Researcher: This site on Rap guanine nucleotide exchange factor 6, from Protostomia, mixes exposed hydrophobic side chains with polar and acidic ones. How does a nanobody cover the greasy parts without stranding polar groups away from water?

The target sequence is MARASERHFLHCLKKHIPQRTADDLDIIYAYLRGLEALSSLREPALRAICKNVRYEFHDANDILYCRGEISSCWYILLTGSVFIDGSMFLPRSSFGKRTAGCARRPNECLILEPSEMIVVSL

The starting nanobody is QVQLVESGGGLVQAGGSLRLSCAASGFVLKYLLMGWYRQAPGKQRELVAAILSSGKIVYADFVEGRFTISRGNAKNTVYLQMNSLSVEDTAVYYCATVLIDLGGLLGMYWGQGTQVTVSS

Predicted complex (target, then binder):
Amino acid sequence: MARASERHFLHCLKKHIPQRTADDLDIIYAYLRGLEALSSLREPALRAICKNVRYEFHDANDILYCRGEISSCWYILLTGSVFIDGSMFLPRSSFGKRTAGCARRPNECLILEPSEMIVVSL
Amino acid sequence: QVQLVESGGGLVQAGGSLRLSCAASGFVLKYLLMGWYRQAPGKQRELVAAILSSGKIVYADFVEGRFTISRGNAKNTVYLQMNSLSVEDTAVYYCATVLIDLGGLLGMYWGQGTQVTVSS
Repeated sequence: MARASERHFLHCLKKHIPQRTADDLDIIYAYLRGLEALSSLREPALRAICKNVRYEFHDANDILYCRGEISSCWYILLTGSVFIDGSMFLPRSSFGKRTAGCARRPNECLILEPSEMIVVSL
Repeated sequence: QVQLVESGGGLVQAGGSLRLSCAASGFVLKYLLMGWYRQAPGKQRELVAAILSSGKIVYADFVEGRFTISRGNAKNTVYLQMNSLSVEDTAVYYCATVLIDLGGLLGMYWGQGTQVTVSS
């Protein structure tokens, strides 16, 4: 069961990015600030993320990205599950961050069940 | 060509137990994940439990210690022991696997599902 604040966050996140108002950005910021995957970021960096962060939905058995693709973003899983290199990732975990010196995806990402995620651009 | 067959579903009283079984058939290079998902009416399919090839086990939060996933002696078999069932557990339960087939391709496969109905 989603909380009312989470529904409000998702509404703001799903807006077309150029149409986000200052109020929308504040709502997105308030939610993202509570996520452990982003907890090391200071306020200016997190507010910059809020300007371009987006929502994606992917169906079961989709390949989110292939081995060898250039990594342009990373993800925080909201619902569902994904499988990468023998590991399963569950809601609130993050995945897909670049490792030092590697601009390309080292492994493909398989969507296991219908999944919603926050997409953080690099 | 991999096929998954579930069994063990049925009608059970609240507080009761069921044991689900799943057997995979076909030629497979490697099983990477075997597990169970469920779908209640009007809801999306959701993870219940999975065993990774490493031996790690994953449970959804709603399981709350009531279910136990295990593999059979054969690598192609997985079980779900479900205890302390409630009406909210009513759903079709699907066996699922992530595997590498004989062509070396990663893929996810689903069974046809087995109905679990919990009455109050």

Modeller: The structures and binding effects here are all model predictions, so experiments might show something different. At the start, binder L32, L33, L47, L52, V58 and V98 cover target F83 and M88 between them, while binder L106 and M108 meet target L110 and L112. Numbering runs sequentially along each chain, without an antibody scheme. Each variant is compared with the parent sequence, the best design so far.

Researcher: Does L to I at position 106, in CDR3, tighten or loosen the complex?

Modeller: Neither; the modelled complex is about as tight. Leucine rests against target E108 and L110, while isoleucine only grazes them, apparently at little cost. The parent sequence keeps leucine.

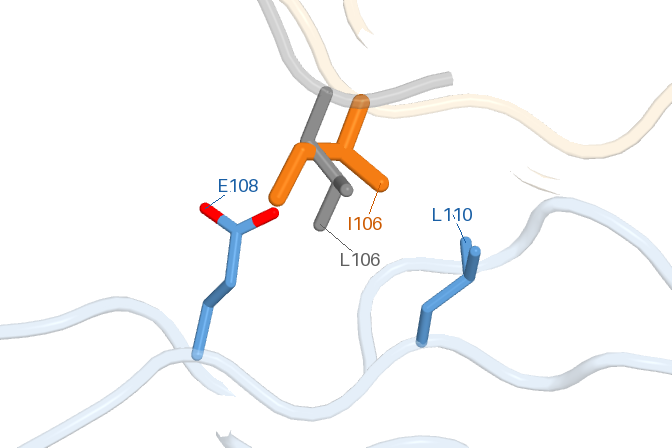
L to I at position 106 beside target E108 and L110, with the old side chain gray, the new one orange and target residues blue. Each close-up shows one of several predicted models, with close polar atoms joined by dashes; a bond that most other predictions lack is treated as absent in the text.

Researcher: Is L to P at position 106 stronger, weaker or no change?

Modeller: A weaker predicted binder. There is no reliable pose to compare with leucine's packing. Proline restricts the backbone, which may distort the loop.

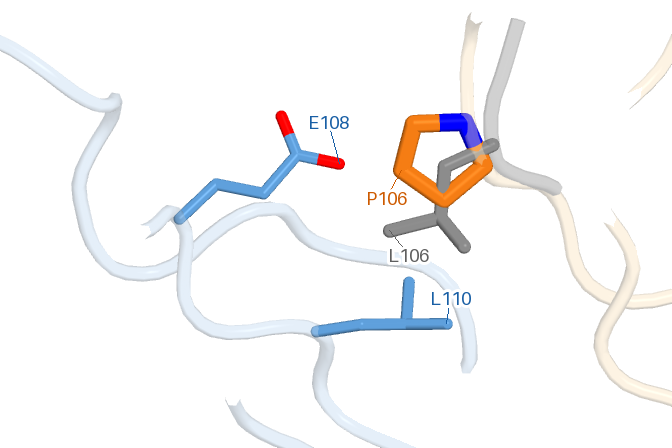
L to P at position 106, overlaid on the parent's pose, with target E108 and L110.

Researcher: With L to Y at position 106, does the nanobody bind more or less avidly?

Modeller: Less avidly, the model predicts. Its placement is uncertain, so I can only infer that a large ring fits poorly where leucine lies.

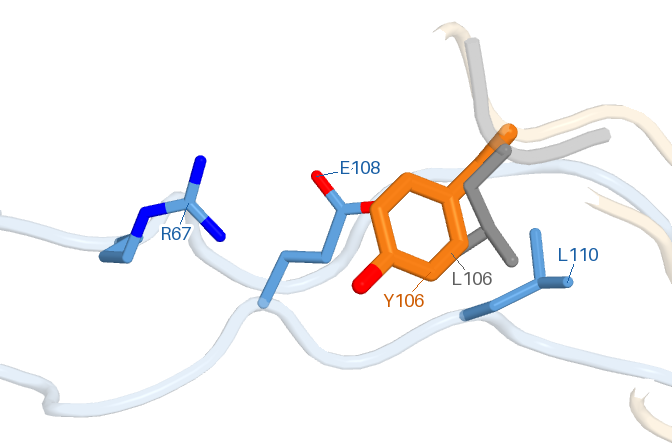
L to Y at position 106, overlaid on the parent's pose, with target R67, E108 and L110.

Researcher: Does L to D at position 106 make the complex tighter or looser?

Modeller: Looser in the model, again without a dependable pose. Aspartate would replace leucine's greasy surface with a negative charge near target E108 and L110, probably suiting neither. Leucine stays.

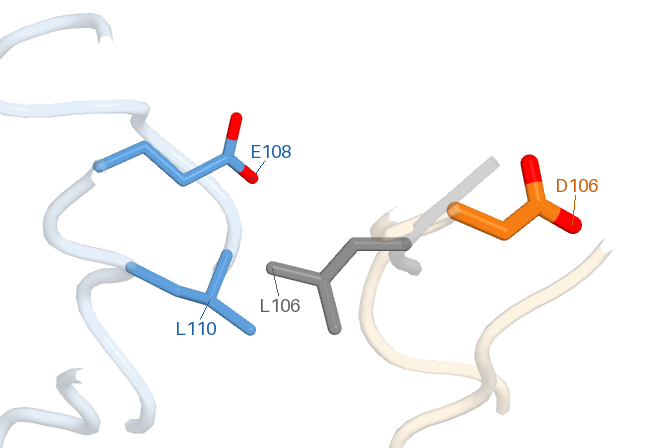
L to D at position 106, with target E108 and L110.

Researcher: How would you class L to E at position 52, in CDR2: stronger, weaker or unchanged?

Modeller: Stronger, by prediction. Leucine touches target M88, whereas glutamate lies against S87 and hydrogen bonds to the M88 backbone. An exposed strand backbone offers polar partners that a leucine side chain cannot satisfy, which may contribute. E52 enters the parent sequence.

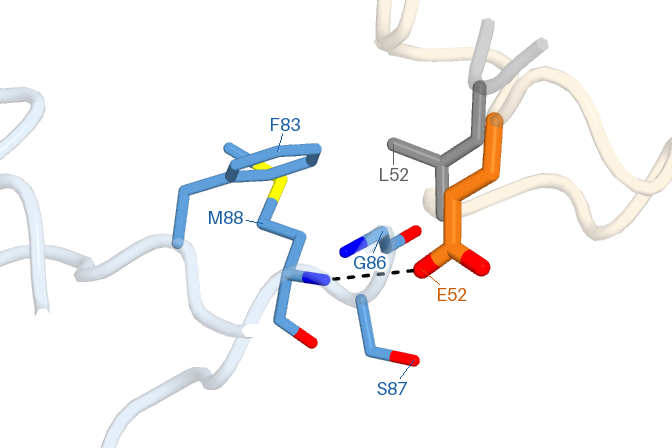
L to E at position 52, with target F83, G86, S87 and M88.

Researcher: Is binding more or less avid with L to V at position 33, in CDR1?

Modeller: Far less avid, as computed. Both residues contact target F83 and M88, and the variant even adds contacts from binder V98 to target L112 and binder L106 to target F83. The contacts don't explain the loss, though shorter valine may fill the space less well. L33 stays.

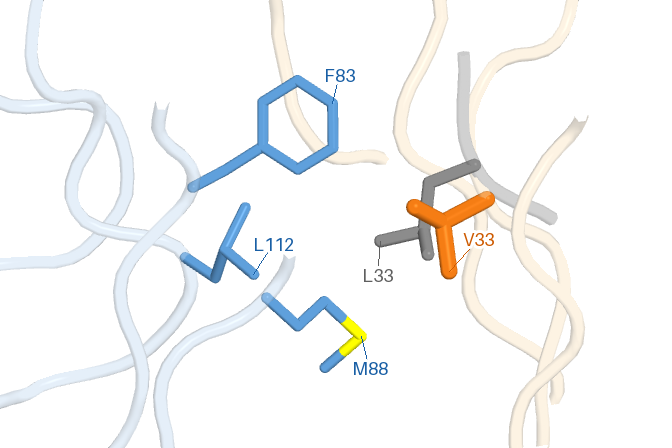
L to V at position 33, with target F83, M88 and L112.

Researcher: Next door, does L to F at position 32 tighten or loosen things?

Modeller: It loosens the predicted complex. Leucine sits against target F83, but phenylalanine finds no lasting contact. Binder L106 gains packing with target F83 and a backbone hydrogen bond to E108, apparently too little to compensate. L32 stays.

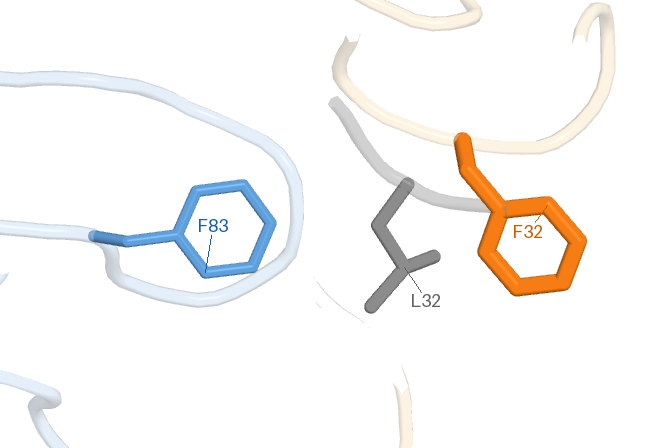
L to F at position 32, with target F83.

Researcher: Stronger, weaker or no change for G to Y at position 107, in CDR3?

Modeller: Essentially no predicted change. Glycine skims target L110, and tyrosine only brushes N61 and L110, so the ring probably buries little surface. The parent sequence keeps glycine.

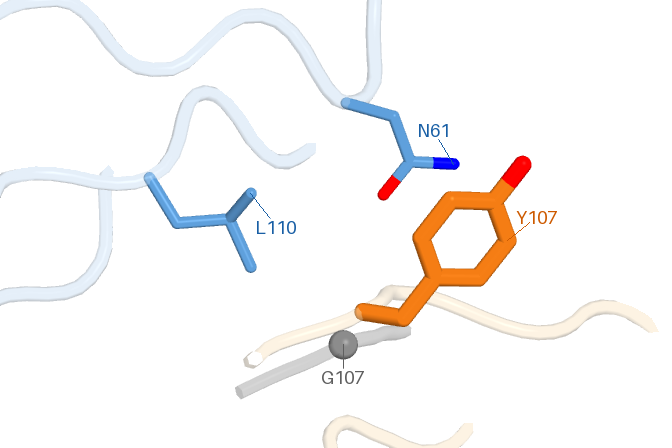
G to Y at position 107, with target N61 and L110.

Researcher: Does the variant with E to T at position 52 bind more or less avidly?

Modeller: Far less avidly, in the model. The contact with target S87 and the hydrogen bond to the M88 backbone give way to a faint touch on G86. Threonine is polar, but seems too short to replace glutamate.

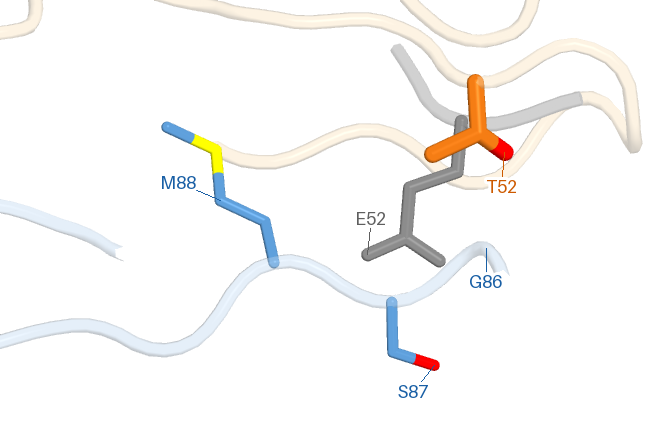
E to T at position 52, with target G86, S87 and M88.

Researcher: And E to R at position 52: tighter or looser?

Modeller: The computed complex is much looser. No trustworthy pose shows what becomes of glutamate's contacts, so arginine's greater length and opposite charge are only possible causes. E52 stays.

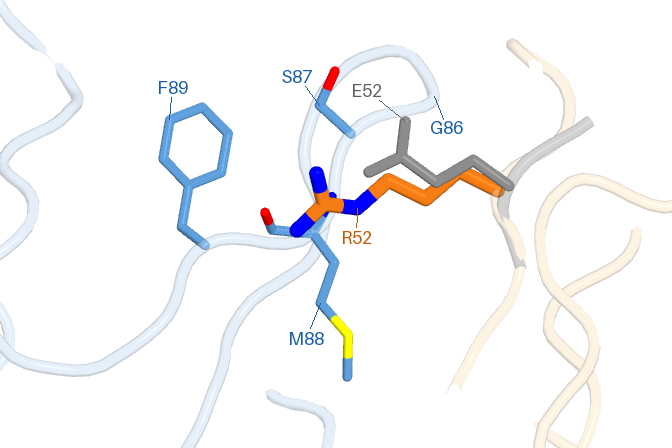
E to R at position 52, overlaid on the parent's pose, with target G86, S87, M88 and F89.

Researcher: Where does V to Y at position 58, in CDR2, fall: stronger, weaker or unchanged?

Modeller: About unchanged in predicted strength. In the parent sequence, valine contacts target L90. Tyrosine keeps that, packs against M88 and hydrogen bonds to its backbone. The extra contacts bring no clear benefit, perhaps because a new hydrogen bond must repay those lost with water. Valine stays.

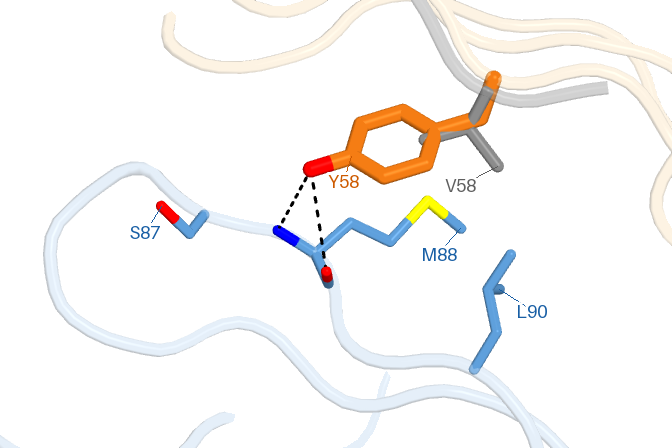
V to Y at position 58, with target S87, M88 and L90.

Researcher: Does I to R at position 100, in CDR3, make binding more or less avid?

Modeller: Far more avid, by prediction. Isoleucine has no consistent partner on the target, while arginine forms a salt bridge with target E108. A long, positive side chain appears to put an idle position to use, and R100 joins the parent sequence.

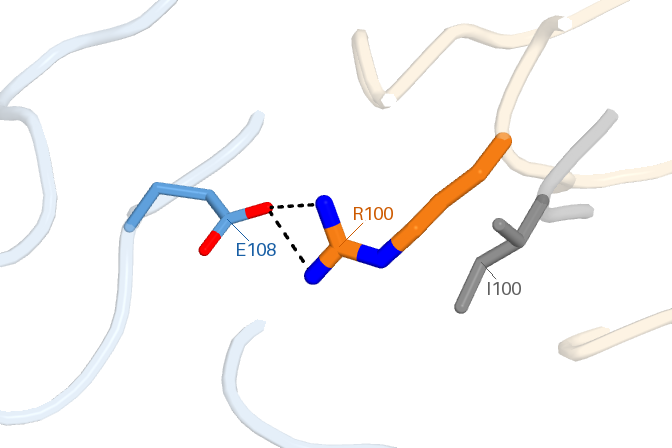
I to R at position 100, with target E108.

Researcher: Does L to F at position 106 tighten or loosen that complex?

Modeller: It loosens the modelled complex. Both side chains lie against target E108 and L110, so the contacts give no reason. Taken with tyrosine's result, this suggests that a flat ring fits less well than a branched aliphatic chain. L106 stays.

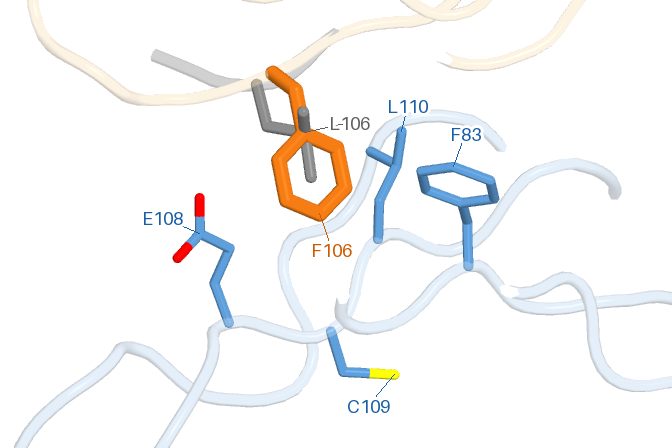
L to F at position 106, with target F83, E108, C109 and L110.

Researcher: Is R to K at position 100 stronger, weaker or the same?

Modeller: Weaker, as predicted by the model. Lysine keeps the charge but hardly reaches target E108, and the salt bridge disappears. Arginine's longer reach and broad guanidinium group probably matter, and it is retained.

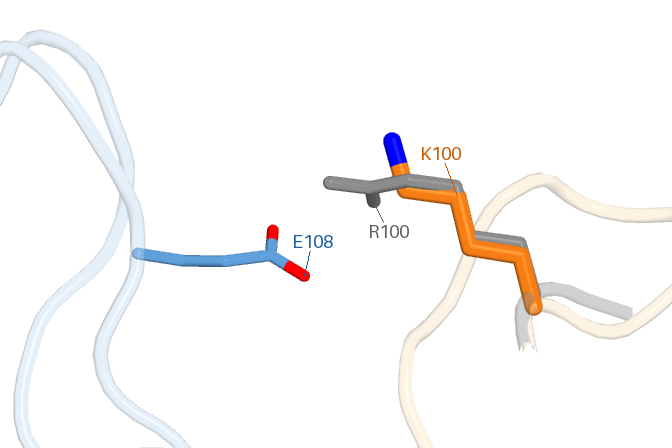
R to K at position 100, with target E108.

Researcher: With E to Y at position 52, is the target bound more or less avidly?

Modeller: Far less avidly, as computed. Like glutamate, tyrosine contacts target S87 and hydrogen bonds to the M88 backbone. However, binder V58 loses target L90, and binder V98 loses target L110. The bulky ring may keep its own contacts by shifting the rest of the interface. Glutamate stays.

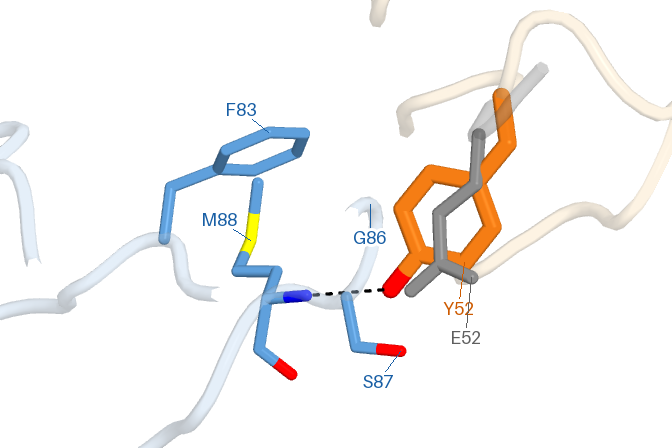
E to Y at position 52, with target F83, G86, S87 and M88.

Researcher: Does M to I at position 108, in the binder's CDR3, tighten or loosen the complex?

Modeller: It tightens the predicted complex. Both residues make a backbone hydrogen bond to target N61 and pack against L112. The differences lie in the framework: binder Q44 now meets target P114, and binder L47 regains a backbone hydrogen bond to target E113 that the starting design also has. Stiffer, branched isoleucine may seat the nanobody a little differently. I108 is carried forward.

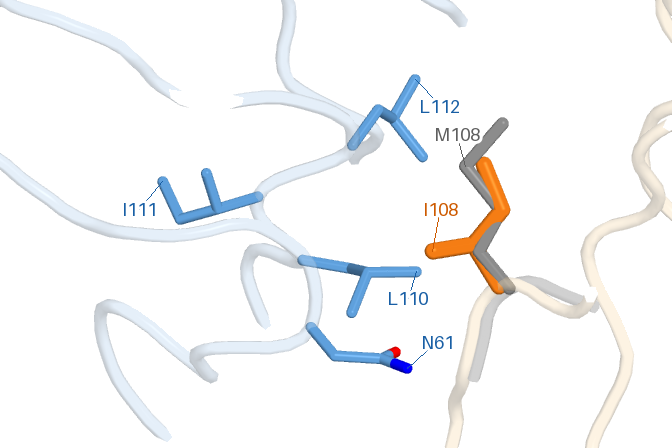
M to I at position 108, with target N61, L110, I111 and L112.

Researcher: Which design ranks best overall?

Modeller: The one combining E52, R100 and I108. Its predicted binding is far better than the start's, and its interface is modelled with confidence.

Its sequence is QVQLVESGGGLVQAGGSLRLSCAASGFVLKYLLMGWYRQAPGKQRELVAAIESSGKIVYADFVEGRFTISRGNAKNTVYLQMNSLSVEDTAVYYCATVLRDLGGLLGIYWGQGTQVTVSS

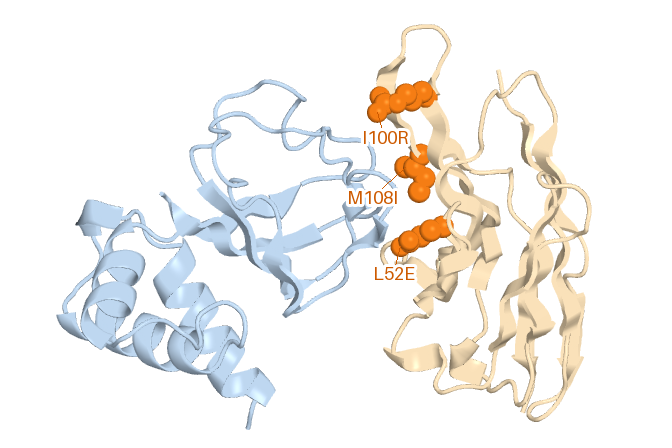
The whole final complex, with the target pale blue, the binder pale orange and side chains that differ from the start as orange spheres.

Researcher: What does this target want from a binder?

Modeller: The predictions favor aliphatic cover for target F83, M88, L110 and L112: leucine at binder positions 32 and 33, leucine or isoleucine at 106, and isoleucine at 108. Binder Y37, L47 and V98 also line the interface, though no variant tests them. Around that patch, the predictions favor glutamate at 52 for the target's M88 backbone and arginine at 100 for target E108.

They argue against shortening L33 to valine, phenylalanine at 32, aromatic residues, proline or aspartate at 106, threonine, arginine or tyrosine at 52, and lysine in place of R100. Tyrosine at 58 or 107 is tolerated without clear gain. Shape and reach appear to matter more here than simply adding contacts.